# Nanobody substitutions against a bacterial FeS assembly SUF system protein

The target is a bacterial FeS assembly SUF system protein.

Target sequence: MEPLRRRFPLGAATGEGGEVAPTPAAPPHPGGGPPGTCAPACEPLRQRVIAALHTVHDPELPADLVELGLVYRLDVEAGGQVAIAMTLTAPGCPVAQTFPGEVEQTVRQVAGVTEAKVTLVWDPPWGPDRMSQVARLQVGML

Starting nanobody, numbered sequentially along the chain: QVQLVESGGGLVQAGGSLRLSCAASGSISSFKVAGWYRQAPGKQRELVAAINRKGNIVYADSVKGRFTLSRDNAKNTVYLQMNSLKPEDTAVYYCNVIEGGHYWGQGTQVTVSS

Computed backbone of the complex, before any changes:
Amino acid sequence: MEPLRRRFPLGAATGEGGEVAPTPAAPPHPGGGPPGTCAPACEPLRQRVIAALHTVHDPELPADLVELGLVYRLDVEAGGQVAIAMTLTAPGCPVAQTFPGEVEQTVRQVAGVTEAKVTLVWDPPWGPDRMSQVARLQVGML
Amino acid sequence: QVQLVESGGGLVQAGGSLRLSCAASGSISSFKVAGWYRQAPGKQRELVAAINRKGNIVYADSVKGRFTLSRDNAKNTVYLQMNSLKPEDTAVYYCNVIEGGHYWGQGTQVTVSS
């Protein structure tokens, strides 16, 4: 497998609308999950959501979207409302129109989730430096 | 599915050694990545060491030179040799394998007394 850094140009995407302002880029976090809000009472739900997100793989890279660092923010409310800010490795690729819906559908299937919303964000742009060490092992960068 | 059996944890004095083992069984044909994480009380779970199919290994900076990850592919087992143990290595250690998703063991306690 070729090194990731040269396969996916960043930038070109236009985030025309809507929801904005993810916090600073999430570090790779194999045990803690993406940053965001979650009261202590919803932590079990948050962990189930994170586990579900680990089952969603990028169609081109052999790693899940959490390990790739594509989830910039995960907010979970006590009533089961889940909001996800995420990006894509290649905003112009065909899956950009369907992948957020796949993520929403996966999260909605988690017990305790009442609402799931995925917002695509493009700032900061994704790069290989957002990948966890484990993701880098999975894609062959190490 | 995949079942992970961890062993080798315990109580040891600072400067001592332990060897952790994690055997995978069930319907898994091979690991994409296998390794160990740890979680100290009140802290997030953190990567300790991981190995991929090619044999490339990554270590956390805090354990480099002291811990050695190895693998026996015939037994679907990974080992973590922990030398020169320090009190800050005290944690629950979790085996992790990746094959389509993450699989976790139940954890084994490592306690390093000063």
């Amino acid at each position: 497998m070729e090194p990731l850094r040269r396969r996916f140009p960043l930038g070109a995407a236009t985030g025309e609308g809507g929801e904005v302002a993810p916090t600073p880029a999430a570090p790779p976090h194999p045990g803690g999950g993406p940053p965001g809000t979650c009261a202590p009472a919803c932590e079990p739900l948050r962990q189930r959501v994170i586990a579900a997100l680990h089952t969603v793989h990028d169609p081109e890279l052999p790693a899940d979207l959490v390990e790739l660092g594509l989830v910039y923010r995960l907010d979970v409310e006590a009533g089961g409302q889940v909001a996800i800010a995420m990006t894509l490795t290649a905003p112009g690729c065909p899956v950009a129109q369907t992948f957020p819906g796949e993520v929403e559908q996966t999260v909605r299937q988690v017990a305790g989730v009442t609402e799931a919303k995925v917002t695509l964000v493009w700032d900061p742009p994704w790069g290989p430096d957002r990948m966890s060490q484990v993701a880098r092992l999975q894609v062959g960068m190490l | 599915q995949v079942q992970l059996v961890e062993s080798g944890g315990g109580l040891v004095q600072a400067g001592g050694s332990l060897r952790l083992s994690c055997a995978a069984s069930g319907s898994i044909s091979s690991f994409k990545v296998a390794g160990w994480y740890r979680q100290a009380p009140g802290k997030q779970r953190e990567l300790v060491a991981a190995i991929n199919r090619k044999g490339n290994i990554v270590y956390a900076d805090s354990v480099k030179g002291r811990f050695t990850l190895s693998r026996d592919n015939a037994k679907n087992t990974v080992y973590l040799q922990m030398n020169s143990l320090k009190p800050e290595d005290t944690a629950v250690y979790y085996c992790n394998v990746i094959e389509g998703g993450h699989y976790w063991g139940q954890g084994t306690q490592v306690t390093v007394s000063s």

All structures and binding effects described here are computational predictions, and none comes from experiment.

## 1. N52L + V58M

With N52L + V58M in CDR2, predicted binding is far weaker, and the starting design remains the running best. Binder N52 originally lies against target L137 and hydrogen-bonds to its backbone, while binder V58 contacts target Q133, L137 and L142. Leucine has no side-chain group to make that bond, a plausible cause of the loss. However, the variant has no reliable pose, and the two substitutions cannot be judged separately.

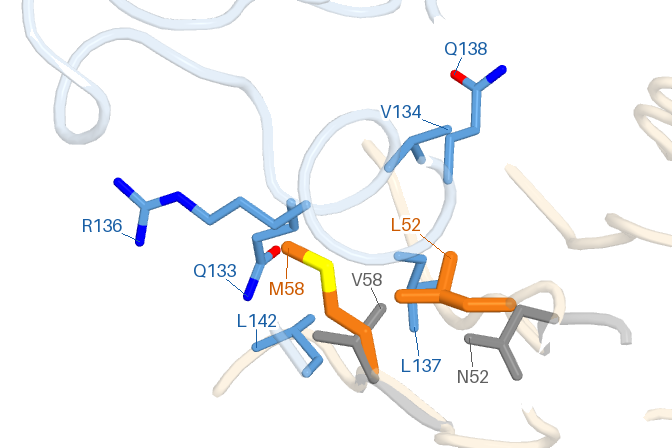
N52L + V58M overlaid on the earlier pose near target Q133, L137 and L142, with old side chains gray, new ones orange and target residues blue. The close-ups each come from a single predicted structure, whose polar contacts are dashed; the text counts only contacts that most of the models share.

## 2. G100R

The CDR3 substitution G100R comes out ahead in the prediction and is carried forward. Arginine keeps the backbone hydrogen bond that glycine makes to target H57, while the pose shifts and binder V58 loses contact with target L137. No new contact appears to explain the gain.

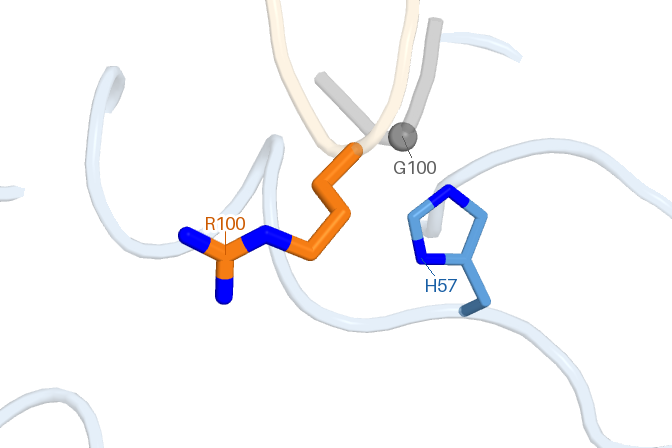
G100R beside target H57.

## 3. H102G

H102G, also in CDR3, gives a much poorer predicted binder and is discarded. In the running best, the histidine rests against target H54 and hydrogen-bonds to target E67. Glycine removes the side chain altogether, and the nanobody can no longer be placed with confidence, which suggests that the histidine anchors the loop.

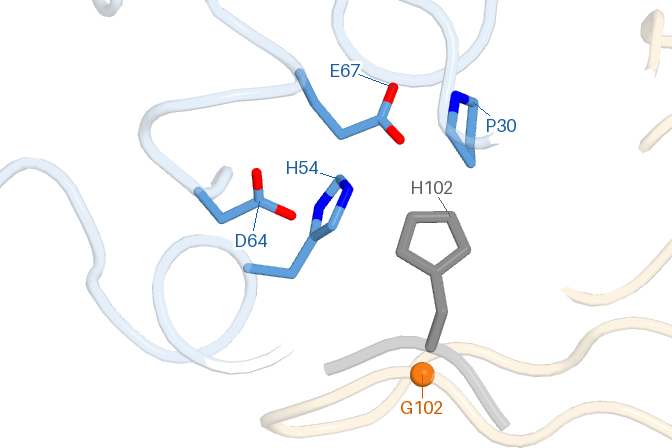
H102G overlaid on the earlier pose, with target H54, D64 and E67.

## 4. G101F

The modelled interface improves with G101F, which joins G100R in the running best. Glycine at this CDR3 position only grazes target H54 and T55, whereas phenylalanine, in a shifted pose, packs against target T55 and H57. Binder R100 now also leans on target H57, and binder V58 regains target L137, although binder H102 leaves target H54. The aromatic ring probably helps by covering surface that glycine cannot reach.

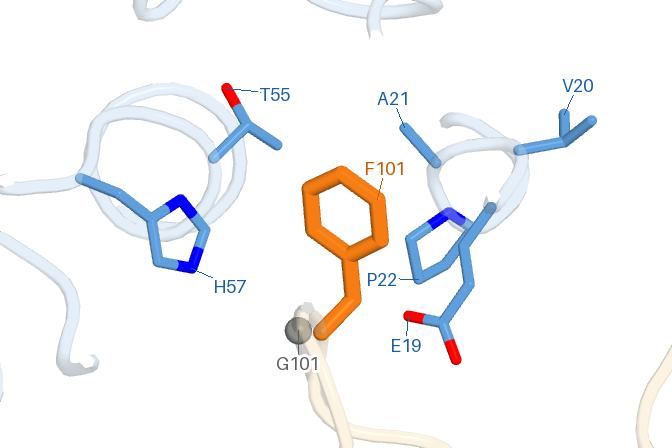
G101F near target E19 to P22, T55 and H57, with the old binder overlaid on the new pose.

## 5. H102I

H102I falls far behind in the prediction and is not kept. Histidine's contact in the running best is its hydrogen bond to target E67, and with isoleucine no dependable pose emerges. Since neither glycine nor a bulky hydrocarbon can stand in, the likely requirement is a polar group that can pair with the glutamate.

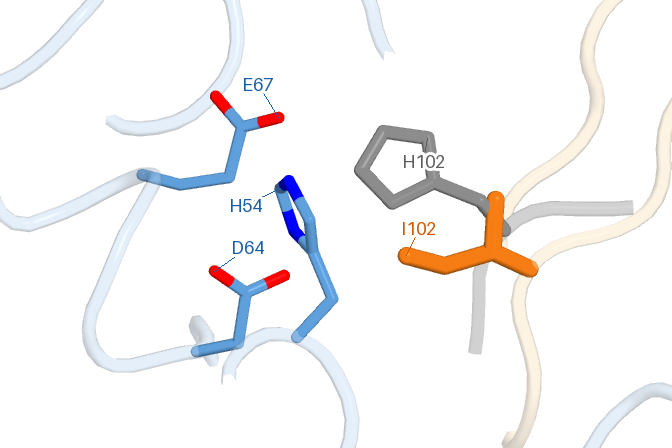
H102I superimposed on the earlier pose, near target H54, D64 and E67.

## 6. N52V + N56L

Under N52V + N56L the modelled interface deteriorates sharply, so both CDR2 asparagines stay. In the running best, binder N52 hydrogen-bonds to the backbone of target L137 and L142, and binder N56 both touches target L142 and bonds to its backbone. The variant yields no trustworthy pose. Although the target residues are leucines, their backbone is polar, which may explain why purely hydrophobic partners suit them poorly here.

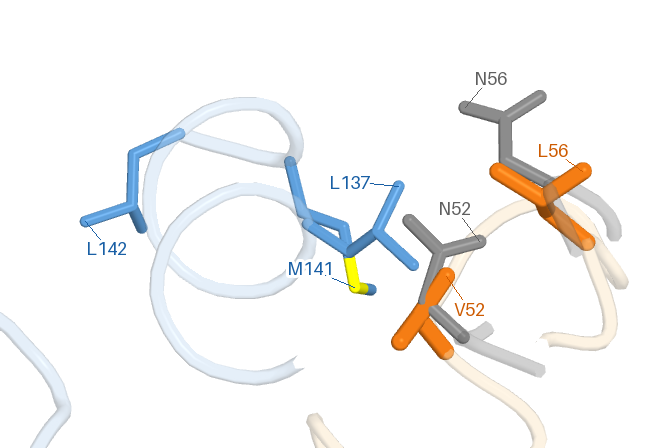
N52V + N56L with target L137, M141 and L142.

## 7. V33I

V33I in CDR1 leaves predicted binding essentially unchanged, and the running best keeps valine. Isoleucine preserves the contacts with target L137 and Q138 and adds target V134. As the pose shifts, binder Q44 and R45 hydrogen-bond to the backbone of target G32 and P28, respectively, and binder H102 meets target H54, while binder V58 loses target L137. Additional contacts thus need not bring a net benefit.

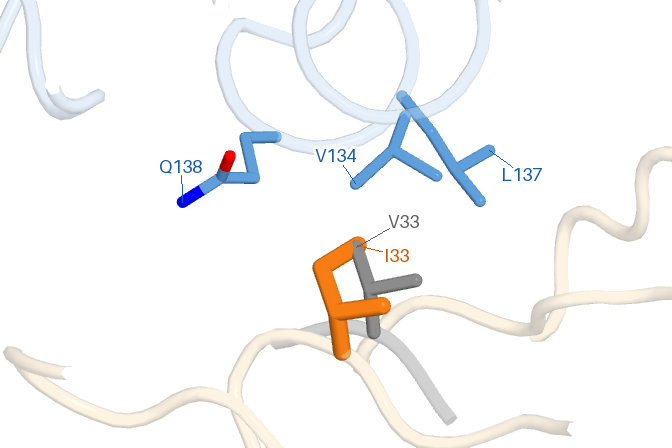
V33I beside target V134, L137 and Q138.

## 8. V58Y + E99Q

V58Y + E99Q makes a better predicted binder and becomes the running best. In CDR2, valine contacts target Q133 and L137, while tyrosine retains only Q133. In CDR3, glutamate has no steady partner, but glutamine lies against target E19. The pose shifts, bringing binder H102 against target H54 and binder Y103 against target P22. Removing a negative charge near target E19 may relieve repulsion, although this variant does not isolate either substitution.

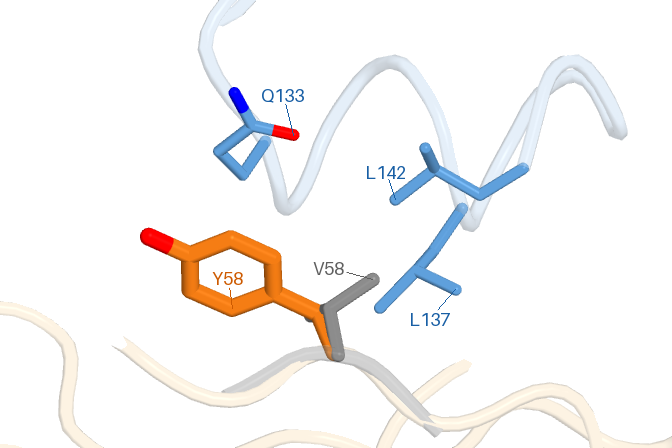
V58Y near target Q133, L137 and L142, with the old binder overlaid on the new pose.

## 9. V33L

Predicted binding is much weaker with V33L, which is set aside. Valine sits against the helical target residues L137 and Q138, whereas the leucine variant has no reliable placement. Isoleucine is the same size as leucine and is tolerated, so shape seems to matter: valine and isoleucine branch at the β-carbon, leucine one carbon farther out.

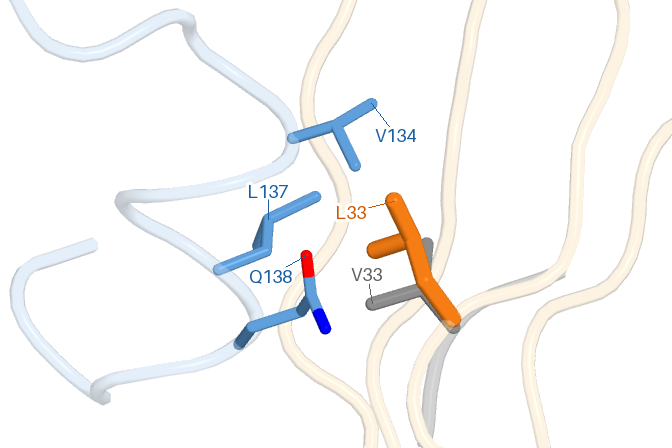
V33L overlaid on the earlier pose, with target V134, L137 and Q138.

## 10. Y58F

Y58F comes out about level in the prediction, and tyrosine is retained. Both rings rest against target Q133, so the tyrosine hydroxyl appears to contribute little at this CDR2 position.

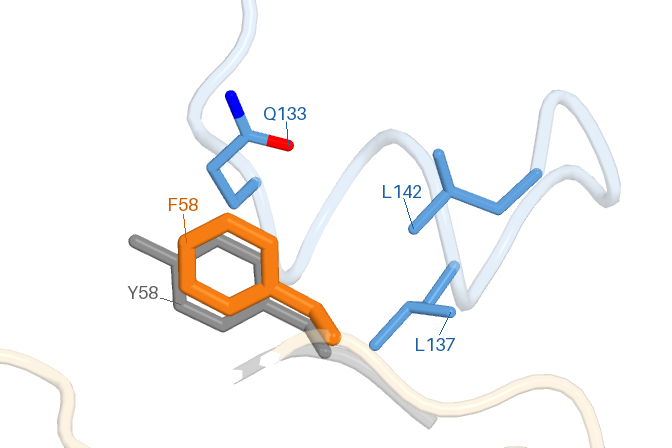
Y58F with target Q133, L137 and L142.

## 11. F101G

The reversion F101G is a poorer predicted binder and is not adopted. By this stage, phenylalanine contacts target E19, V20, A21 and P22 as well as T55 and H57, and its backbone hydrogen-bonds to target E19. Glycine merely brushes target H54 and T55. In the shifted pose, binder K32 gains a hydrogen bond to target H57, but binder V33, Q44 and R100 lose their packing against target L137, G32 and H57, respectively. The ring therefore seems to bridge two stretches of the target and steady the wider interface.

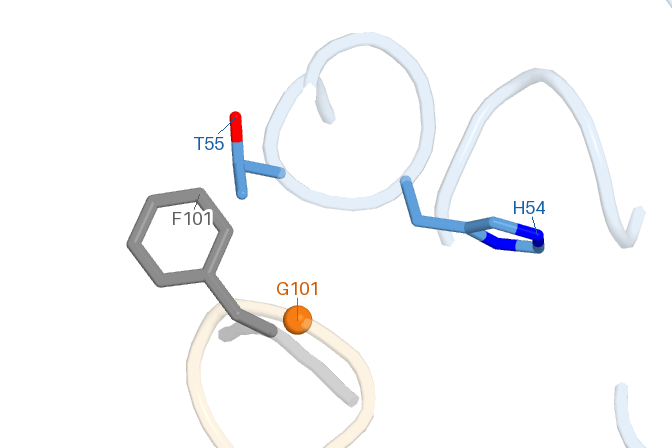
F101G near target H54 and T55, with the old binder superimposed on the new pose.

## 12. A50L + F101S

With A50L + F101S the modelled interface deteriorates, and the running best stands. The nanobody adopts a different pose, in which CDR2 leucine meets target Q138, whereas alanine only skims target L137. Serine keeps none of phenylalanine's contacts. Loss of the ring could account for the result, as with F101G, but the effect of A50L alone is unknown.

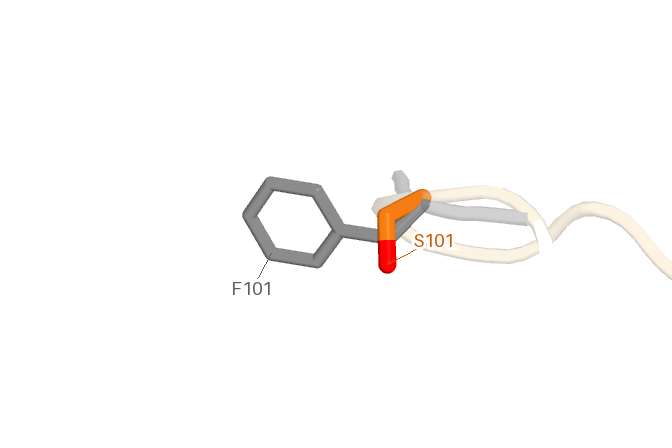
F101S with the old binder overlaid on the new pose and no target residue close enough to draw.

## 13. N52V

On its own, N52V comes out far behind in the prediction and is rejected. Valine cannot reproduce asparagine's hydrogen bond to the backbone of target L137, and no convincing pose is found. Replacing binder N52 is thus sufficient for a large loss. It may also underlie the results of variants 1 and 6, which leaves the effects of V58M and N56L unresolved.

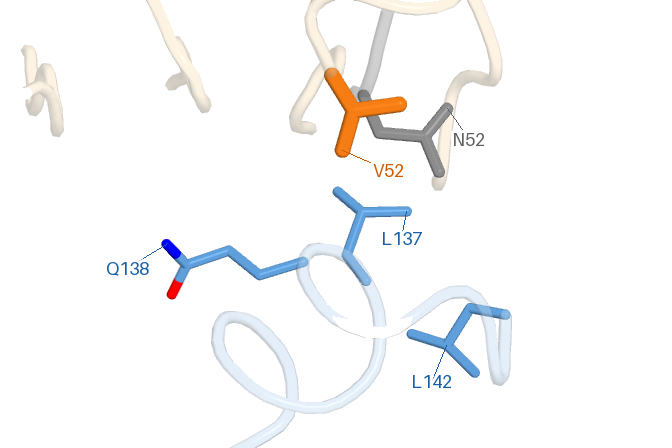
N52V beside target L137, Q138 and L142.

## 14. K32N

Predicted binding is stronger with K32N, and this CDR1 substitution enters the running best. Lysine makes only glancing contact with target P62 and Q138, and asparagine has no persistent partner. The contacts do not explain the improvement.

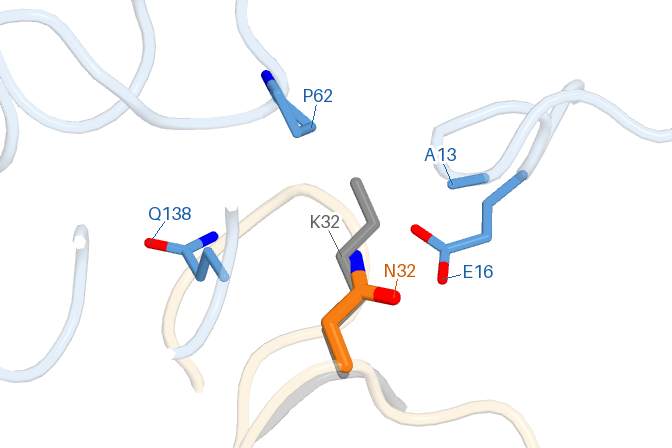
K32N with target A13, E16, P62 and Q138.

## 15. Y103S

Y103S in CDR3 yields a poorer predicted binder, so tyrosine stays. Tyrosine hydrogen-bonds to target E19 and lies against both that residue and target P22. Serine makes no lasting contact, and binder Q39 also parts from target H29. Serine still offers a hydroxyl, but probably lacks the reach and flat surface needed to engage this target loop.

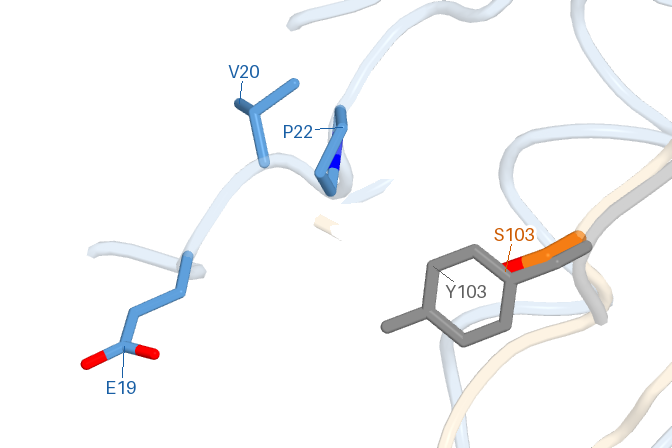
Y103S near target E19, V20 and P22.

## The overall best design and what the target favors

The overall best design carries K32N + V58Y + E99Q + G100R + G101F. It is a far better predicted binder than the starting nanobody, and its interface is modelled with confidence.

Final sequence: QVQLVESGGGLVQAGGSLRLSCAASGSISSFNVAGWYRQAPGKQRELVAAINRKGNIYYADSVKGRFTLSRDNAKNTVYLQMNSLKPEDTAVYYCNVIQRFHYWGQGTQVTVSS

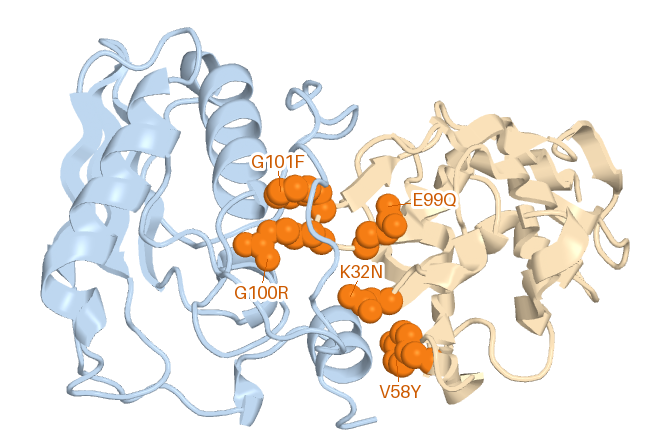
The whole final complex, with the target pale blue, the binder pale orange and side chains that differ from the start as orange spheres.

In CDR3, the predictions favor aromatic rings on either side of a polar anchor. Binder F101 spans target E19 to P22, T55 and H57, binder Y103 engages target E19 and P22, and binder H102 hydrogen-bonds to target E67. Arginine is preferred to glycine at binder position 100, whose backbone bonds to target E19 and H57.

Along the target helix from Q133 to Q138, the predictions favor a β-branched hydrophobic residue at binder position 33 and a hydrogen-bonding asparagine at 52, while tyrosine and phenylalanine serve about equally at 58. Binder L47 and I98 add packing on this helix, and framework residues Q39, Q44 and R45 meet the target loop from H29 to G32, although none of these five is varied. Neutral amides at binder positions 32 and 99 also accompany predicted gains, the latter only in combination with V58Y.

The predictions disfavor leucine at binder position 33, hydrophobic replacements for N52, glycine or isoleucine in place of H102, and small side chains at 101 or 103.